# Changing an antibody Fv against NsrR

The target is NsrR, a bacterial helix-turn-helix transcriptional regulator. The site considered here spans several helices, short strands and the loops between them. All structures and binding outcomes below come from computation, not measurement.

Target sequence: MNLTRFTDYSLRVLLYVATQSDNRLANIQEIATVYGISNHHLVKIVHKLGNLGLLETVRGRHGGIRLAIRPEDINVGWVVRQTEENWNIVECFDEENGFCILNPACRLKNILAKALQAYLAELDHYTLADLIINRETLQELLSSGIKES

Starting Fv: VH: EVQLQESGPSLVKPSQTLSLTCSVTGDSYSDLAISWIRKFPGNKLEYMGYIAYDGDTNYHPSLKSRISITRDTSKNQHYLQLSSVTTEDTATYYCANRLPIYWGEGTLVTVSA VL: DIVLTQSPATLSVTPGDSVSLSCRASQSVSSILHWYQQKSHESPRLLIKYAKKLESGIPSRFSGSGSGTDFTLSINSVETEDFGMYFCQQNLLLLLTFGGGTKLEIK

Structure prediction before any mutation:
Amino acid sequence: MNLTRFTDYSLRVLLYVATQSDNRLANIQEIATVYGISNHHLVKIVHKLGNLGLLETVRGRHGGIRLAIRPEDINVGWVVRQTEENWNIVECFDEENGFCILNPACRLKNILAKALQAYLAELDHYTLADLIINRETLQELLSSGIKES
Amino acid sequence: EVQLQESGPSLVKPSQTLSLTCSVTGDSYSDLAISWIRKFPGNKLEYMGYIAYDGDTNYHPSLKSRISITRDTSKNQHYLQLSSVTTEDTATYYCANRLPIYWGEGTLVTVSA
Amino acid sequence: DIVLTQSPATLSVTPGDSVSLSCRASQSVSSILHWYQQKSHESPRLLIKYAKKLESGIPSRFSGSGSGTDFTLSINSVETEDFGMYFCQQNLLLLLTFGGGTKLEIK
């Protein structure tokens, strides 16, 4: 089971922004450069994260983006739920488009649903603050990607 | 730190439109997502809706026909309008961020003839 | 829509008592549940986030526990400043809801 690219990049954007110094604002171009991601995808990700209340923008020549709330307030499981819109890991989870002759009695569907709940419940134990415990190391790695900015 | 302050009239007549302003101060950010929440006299809280930082809105279904949340990015202000009010709309109104909720000071609005 | 049911509706205690407040969700909210305190004439104040994480500046006599559908806010040795209303709030998806509240009052 893989996270979508959208969810992966969402978490990476939050991580990047969270590791910047308190007075430094990030922009989409520098994040795109660090992670090798198209500006087009990042614009959509930043837009989604802003709508969720996780990012805010500062306008003007010296503007950019930063966290709208503290890293300790950003729950990882919550972010994953908001950025993952489809959890049909097998056809029979898809009640609109799935087909399974066993569906009403299918024990496999029930077992997989429990496994998905356990996956999300584990992520619910962590915040962005837990991901940046090694902030100094992360800052060094991310700075190496944008030293000319 | 961002600070949130509600303002507007404390008394509104039935059938009129309730209009409130949320002023965002401190580290001023015109694109901050803002929620509106109200507390009724019986201590019940109701999440009314929010405006996202791009201007998209999401309203509680029970209010969607009467509520409007807007903003003026040049003034760092957000606005709540609730039309066709009745005495049941008497409450303390708060603006807040979304998650976890950090509340403004609140403003009491009484709807009476 | 997720209904949060708080009990008891009112809890009368003497300062120094230890208490537990209950919040039950109509369906699992995992750990995405928060607790707020509201004293008379004040705005609500965040106490506990994500079921069990204490907000900065909140006294350690407050603690939270639970996951899924059953959550508890505990106050060890209630102080006179703790009297007021307590609310739970879920934010699992976009639709936010609050519990009906528990009033903590002096016996």

The prefixes H: and L: mark the antibody's heavy and light chains, each numbered sequentially. Unprefixed residues belong to NsrR.

## H:Ser30 to Tyr, H:Tyr102 to Asn and L:Asn91 to Tyr

These changes fall in CDR-H1, CDR-H3 and CDR-L3. The starting Fv has no reliable placement on NsrR, so its contacts are unknown. Should the changes be adopted, the target is predicted to be held more weakly. Placement remains uncertain, leaving no contacts to explain why, and the start is kept.

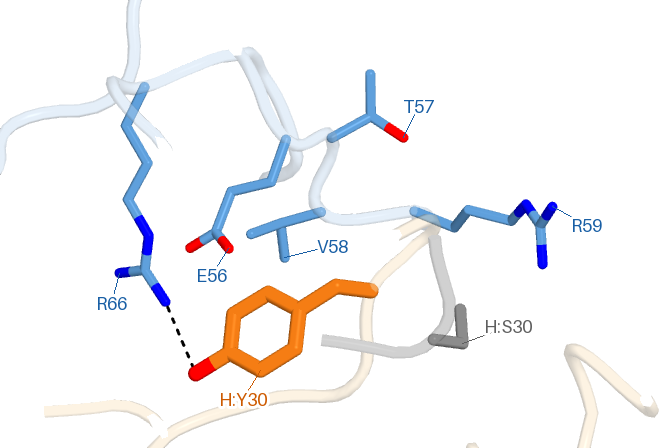
H:Ser30 to Tyr, with the old side chain gray, the new one orange, and target residues including Glu56, Arg59 and Arg66 blue. Dashes in these pictures mark polar contacts in a single prediction; a bond that most other predictions lack is treated as absent in the text.

## H:Ala33 to Leu and L:Leu92 to Tyr

Side chains grow in CDR-H1 and CDR-L3, again without known contacts. With both in place, the modelled binder appears to underperform the start. It still finds no convincing position, and the changes are dropped.

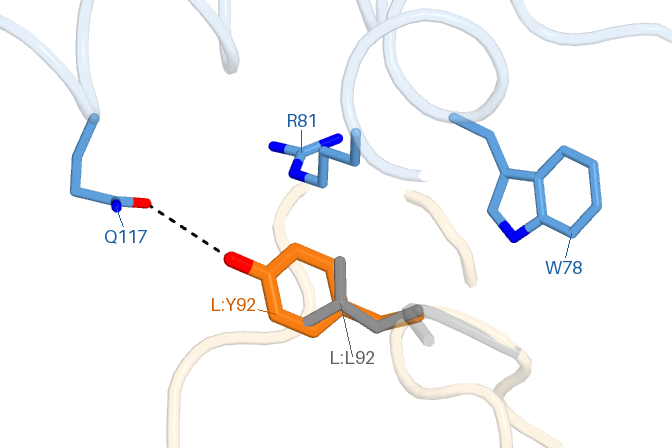
L:Leu92 to Tyr, with Trp78, Arg81 and Gln117.

## H:Pro100 to Ala and L:Ser31 to His

Neither the CDR-H3 proline nor the CDR-L1 serine has known partners. This pair is predicted to bind the target far more tightly. The Fv now adopts a defined position, with L:His31 against His125 and H:Ala100 making no lasting contact. Removing proline may let the loop rearrange, or histidine may supply useful packing. Both are carried forward.

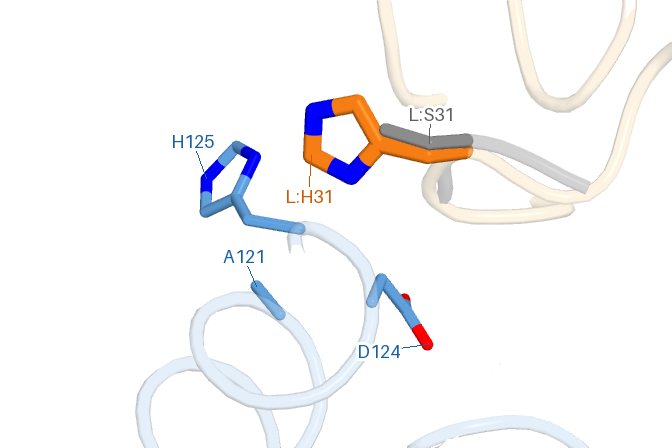
L:Ser31 to His, with Ala121, Asp124 and His125.

## H:Asp54 to Tyr and H:Ile101 to Ser

In CDR-H2, H:Asp54 hydrogen-bonds to His47 and Asn51, while H:Ile101 in CDR-H3 rests on Ile69 and Asp73. Replacing them makes predicted binding far worse. The defined placement disappears, plausibly because polar and hydrophobic anchors go together. Neither change is kept.

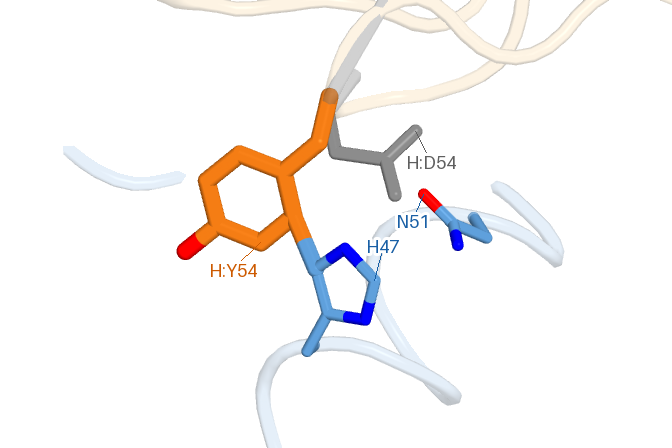
H:Asp54 to Tyr, with His47 and Asn51.

## H:Asp56 to Ser and L:Glu55 to Asp

H:Asp56 in CDR-H2 has no steady partner. L:Glu55 in CDR-L2 forms a salt bridge with Arg70 but lies near the similarly charged Asp73. If both changes are adopted, NsrR is expected to be held more tightly.

H:Ser56 grazes Asn51, and L:Asp55 retains both the bridge and the acidic neighbour. Such similar contacts do not explain the gain. Both changes stay.

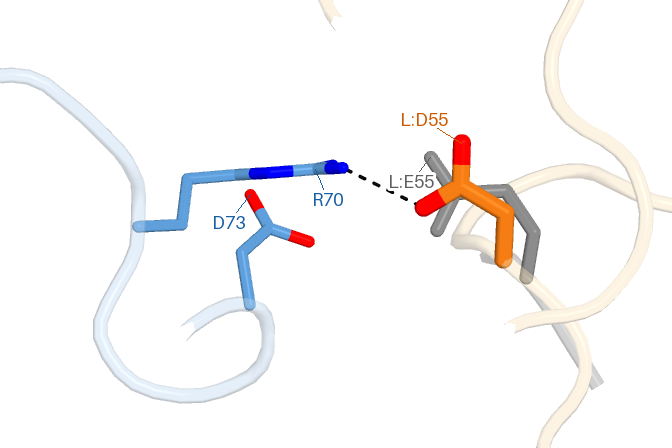
L:Glu55 to Asp, with Arg70 and Asp73.

## H:Tyr53 to Ser and H:Arg98 to Trp

H:Tyr53 in CDR-H2 lies across His47, Gly50, Asn51 and Glu56 and hydrogen-bonds to Thr57. H:Arg98 in CDR-H3 bonds to the Asn51 backbone and touches Leu52. With these replacements, the binder is predicted to underperform the best design so far.

H:Ser53 bonds to Gly50 and Asn51 but no longer reaches Glu56 or Thr57. H:Trp98 meets Leu52 and Trp78. Lost strand contact or tryptophan's bulk may be responsible, and both changes are discarded.

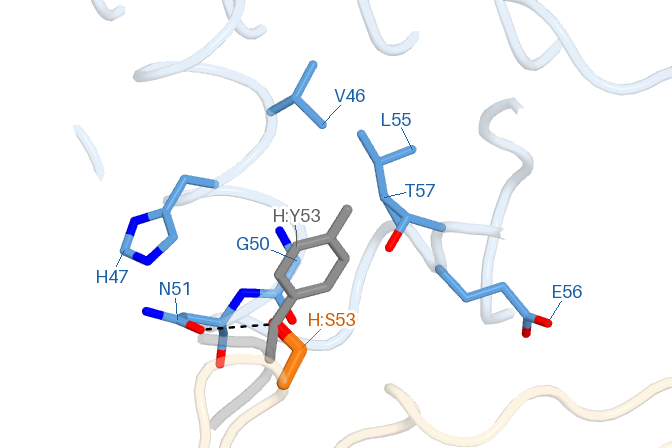
H:Tyr53 to Ser, with target residues including Gly50, Asn51 and Thr57.

## H:Asp54 to Lys and H:Ile101 to Leu

H:Asp54 currently hydrogen-bonds to Asn51, and H:Ile101 contacts Ile69 and Asp73. This combination is computed to bind more loosely. Lysine only leans on His47, and leucine loses Ile69. These losses seem to outweigh new hydrogen bonds from H:Tyr102 to Arg70 and Asp73, so the old residues remain.

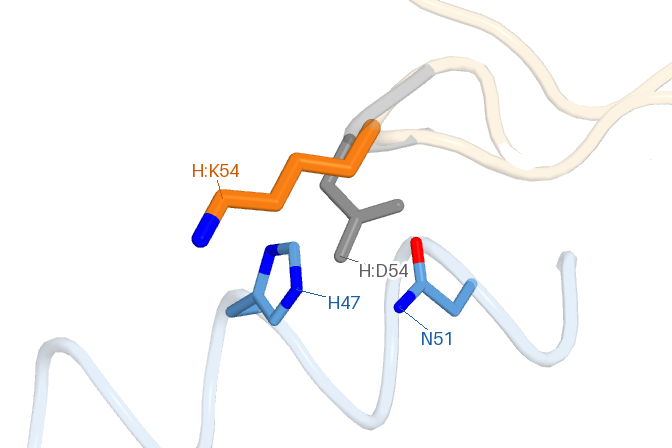
H:Asp54 to Lys, with His47 and Asn51.

## H:Arg98 to Gln, L:Lys53 to Ile and L:Asn91 to Tyr

H:Arg98 contacts Asn51 and Leu52, and L:Asn91 contacts Trp78. L:Lys53 in CDR-L2 pairs with Asp130 and bonds to the His125 backbone. Together the changes worsen predicted binding.

H:Gln98 keeps the Asn51 bond but loses Leu52, L:Ile53 loses both partners, and L:Tyr91 engages Trp78 much as before. New packing by L:Leu94 on Leu52 and Trp78 apparently cannot compensate. None is retained.

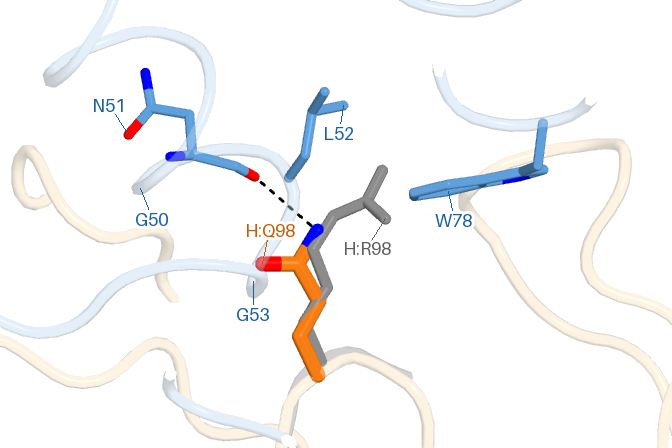
H:Arg98 to Gln, with target residues including Asn51, Leu52 and Trp78.

## H:Arg98 to Met, L:His31 to Thr and L:Ile32 to Tyr

H:Arg98 still meets Asn51 and Leu52. In CDR-L1, L:His31 now rests on Asp124 and L:Ile32 on Trp78. With all three changes in place, the modelled binder appears to outbind the best design so far.

H:Met98 lies along Asn51, Leu52 and Gly53, while L:Thr31 only brushes Asp124. L:Tyr32 keeps the Trp78 packing and hydrogen-bonds to Asn75, Arg81, Asp124 and the Trp78 backbone. Nearby, L:Leu94 gains Leu52 and Trp78. A ring with a polar tip probably suits this mixed surface, although tyrosine's contribution is not isolated. All three go forward.

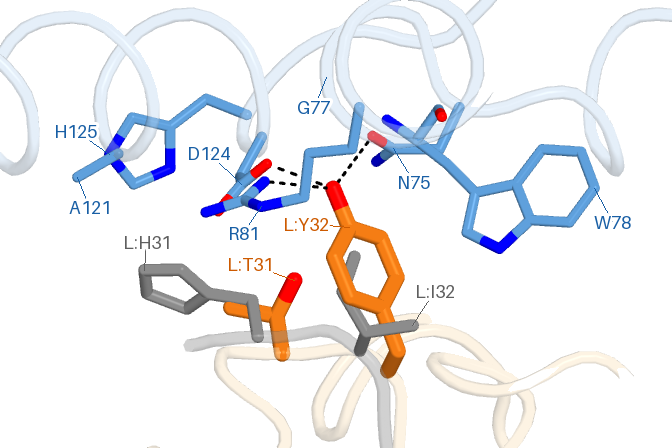
L:Ile32 to Tyr and L:His31 to Thr, with target residues including Asn75, Trp78, Arg81 and Asp124.

## H:Ser30 to Val and H:Tyr53 to Glu

H:Ser30 hydrogen-bonds to Arg59. H:Tyr53 covers Gly50, Asn51 and Glu56 and bonds to Thr57. For this pair, the prediction is tighter binding.

H:Val30 settles against Glu56, which H:Leu32 releases. H:Glu53 keeps Gly50 and Asn51 and bonds to both the side chain and backbone of Thr57. Unlike serine, glutamate may be long enough to secure this strand. Both changes are kept.

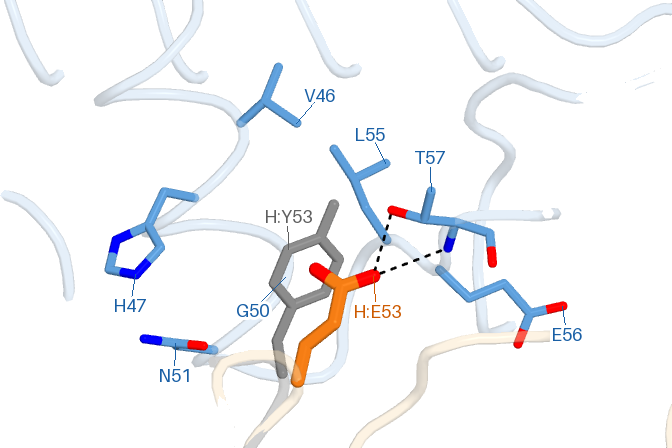
H:Tyr53 to Glu, with target residues including Gly50, Asn51 and Thr57.

## H:Tyr29 to Asn and L:Leu96 to Phe

H:Tyr29 in CDR-H1 lies against Arg59, and their backbones share a hydrogen bond. L:Leu96 in CDR-L3 has no persistent target contact. Should both be changed, a weaker hold is predicted.

H:Asn29 keeps only the backbone bond, and L:Phe96 gains no partner. H:Val30 picks up Val58, but H:Asp31 loses its backbone bond to Thr57 and H:Tyr102 leaves Ile69, suggesting shifted loops. The pair is set aside.

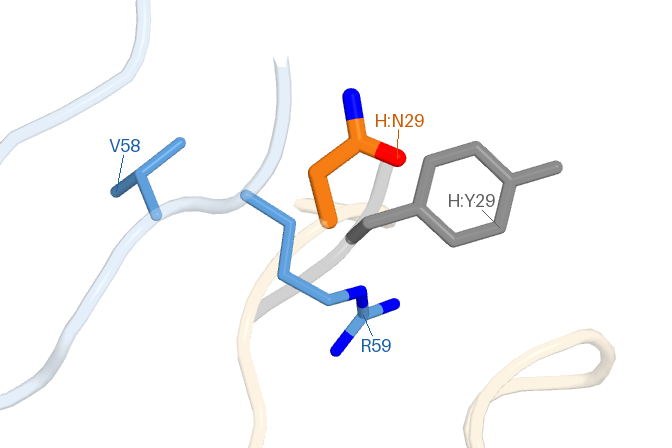
H:Tyr29 to Asn, with Val58 and Arg59.

## H:Tyr29 to Asn and L:Thr31 to Ile

The same change beside Arg59 now accompanies one at L:Thr31, which skims Asp124. They leave predicted binding about the same. H:Asn29 keeps both bond and packing this time, and L:Ile31 sits against Asp124. This hints that L:Phe96 contributed to the previous loss, though isoleucine could be masking a cost here. The best design so far stands.

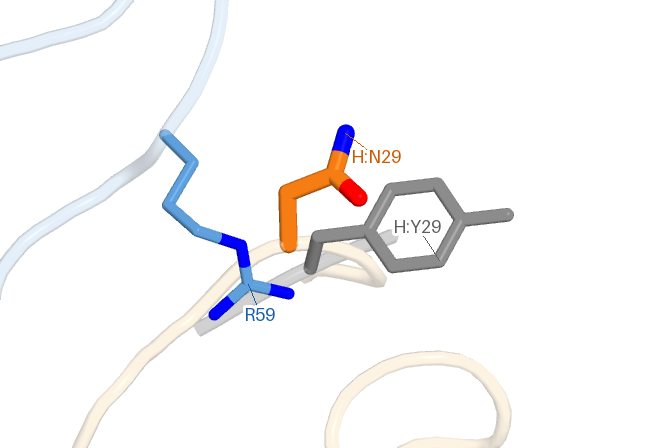
H:Tyr29 to Asn, with Arg59.

## L:Tyr32 to Glu and L:Leu94 to Asn

L:Tyr32 engages Asn75, Trp78, Arg81 and Asp124, while L:Leu94 in CDR-L3 covers Leu52 and Trp78. With both replaced, the binder is predicted to fall far short of the best design so far.

L:Glu32 touches Trp78 and forms a salt bridge with Arg81, but loses tyrosine's hydrogen bonds and brings negative charge near Asp124. L:Asn94 disengages. Repulsion and lost hydrophobic cover probably outweigh polar contacts gained elsewhere. Both changes are rejected.

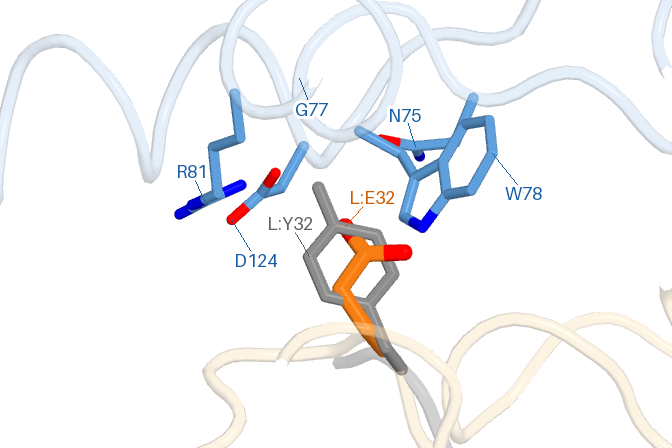
L:Tyr32 to Glu, with target residues including Trp78, Arg81 and Asp124.

## H:Asp54 to Leu and H:Ile101 to Leu

H:Asp54 bonds to His47 and Asn51, and H:Ile101 touches Ile69 and Asp73. The two leucines make computed binding far worse. H:Leu101 keeps both partners, whereas H:Leu54 merely touches His47. Lost hydrogen bonding is therefore the likelier cause, although neither change is tested alone. Neither is kept.

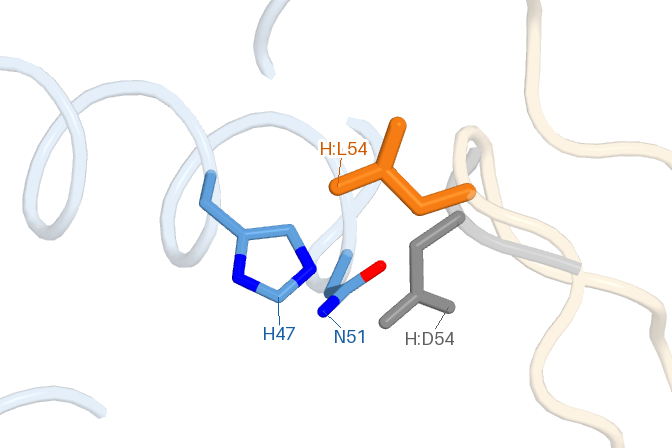
H:Asp54 to Leu, with His47 and Asn51.

## The resulting Fv and what NsrR wants

The best design overall is the one completed by H:Ser30 to Val and H:Tyr53 to Glu. It also carries H:Ser56, H:Met98, H:Ala100, L:Thr31, L:Tyr32 and L:Asp55. It is predicted to bind far better than the start, through a confidently modelled interface.

Final Fv: VH: EVQLQESGPSLVKPSQTLSLTCSVTGDSYVDLAISWIRKFPGNKLEYMGYIAEDGSTNYHPSLKSRISITRDTSKNQHYLQLSSVTTEDTATYYCANMLAIYWGEGTLVTVSA VL: DIVLTQSPATLSVTPGDSVSLSCRASQSVSTYLHWYQQKSHESPRLLIKYAKKLDSGIPSRFSGSGSGTDFTLSINSVETEDFGMYFCQQNLLLLLTFGGGTKLEIK

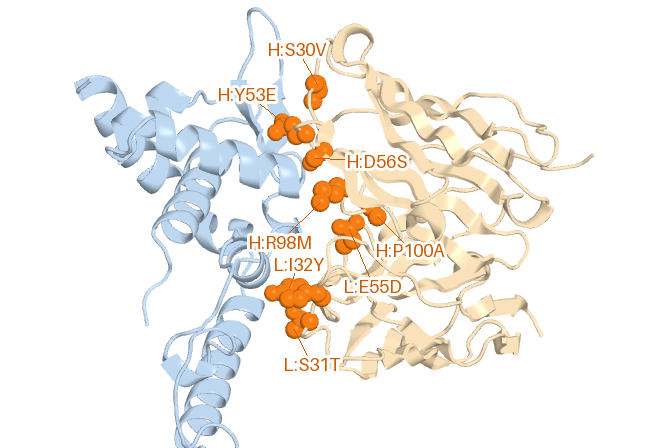
The final complex, with NsrR pale blue, the Fv pale orange and side chains that differ from the start as orange spheres.

Because the changes come in groups, preferences at single positions are inferences. On the heavy chain, the predictions favor hydrogen-bonding side chains of suitable reach: H:Asp54 for His47 and Asn51, and H:Glu53 for Thr57. Alongside them, CDR-H1 pairs backbones with Thr57 and Arg59. Nonpolar side chains are favored at H:Val30 against Glu56, H:Met98 against Leu52 and H:Ile101 against Ile69.

On the light chain, they favor a polar aromatic at L:Tyr32 among Asn75, Trp78, Arg81 and Asp124, hydrophobic cover from L:Leu94 over Leu52 and Trp78, and a short acid at L:Asp55 facing Arg70.

They disfavor combinations that put bulky or basic residues in place of H:Asp54, shorten heavy position 53 to serine, bring an acid beside Asp124, or strip nonpolar contact from Leu52 and Trp78.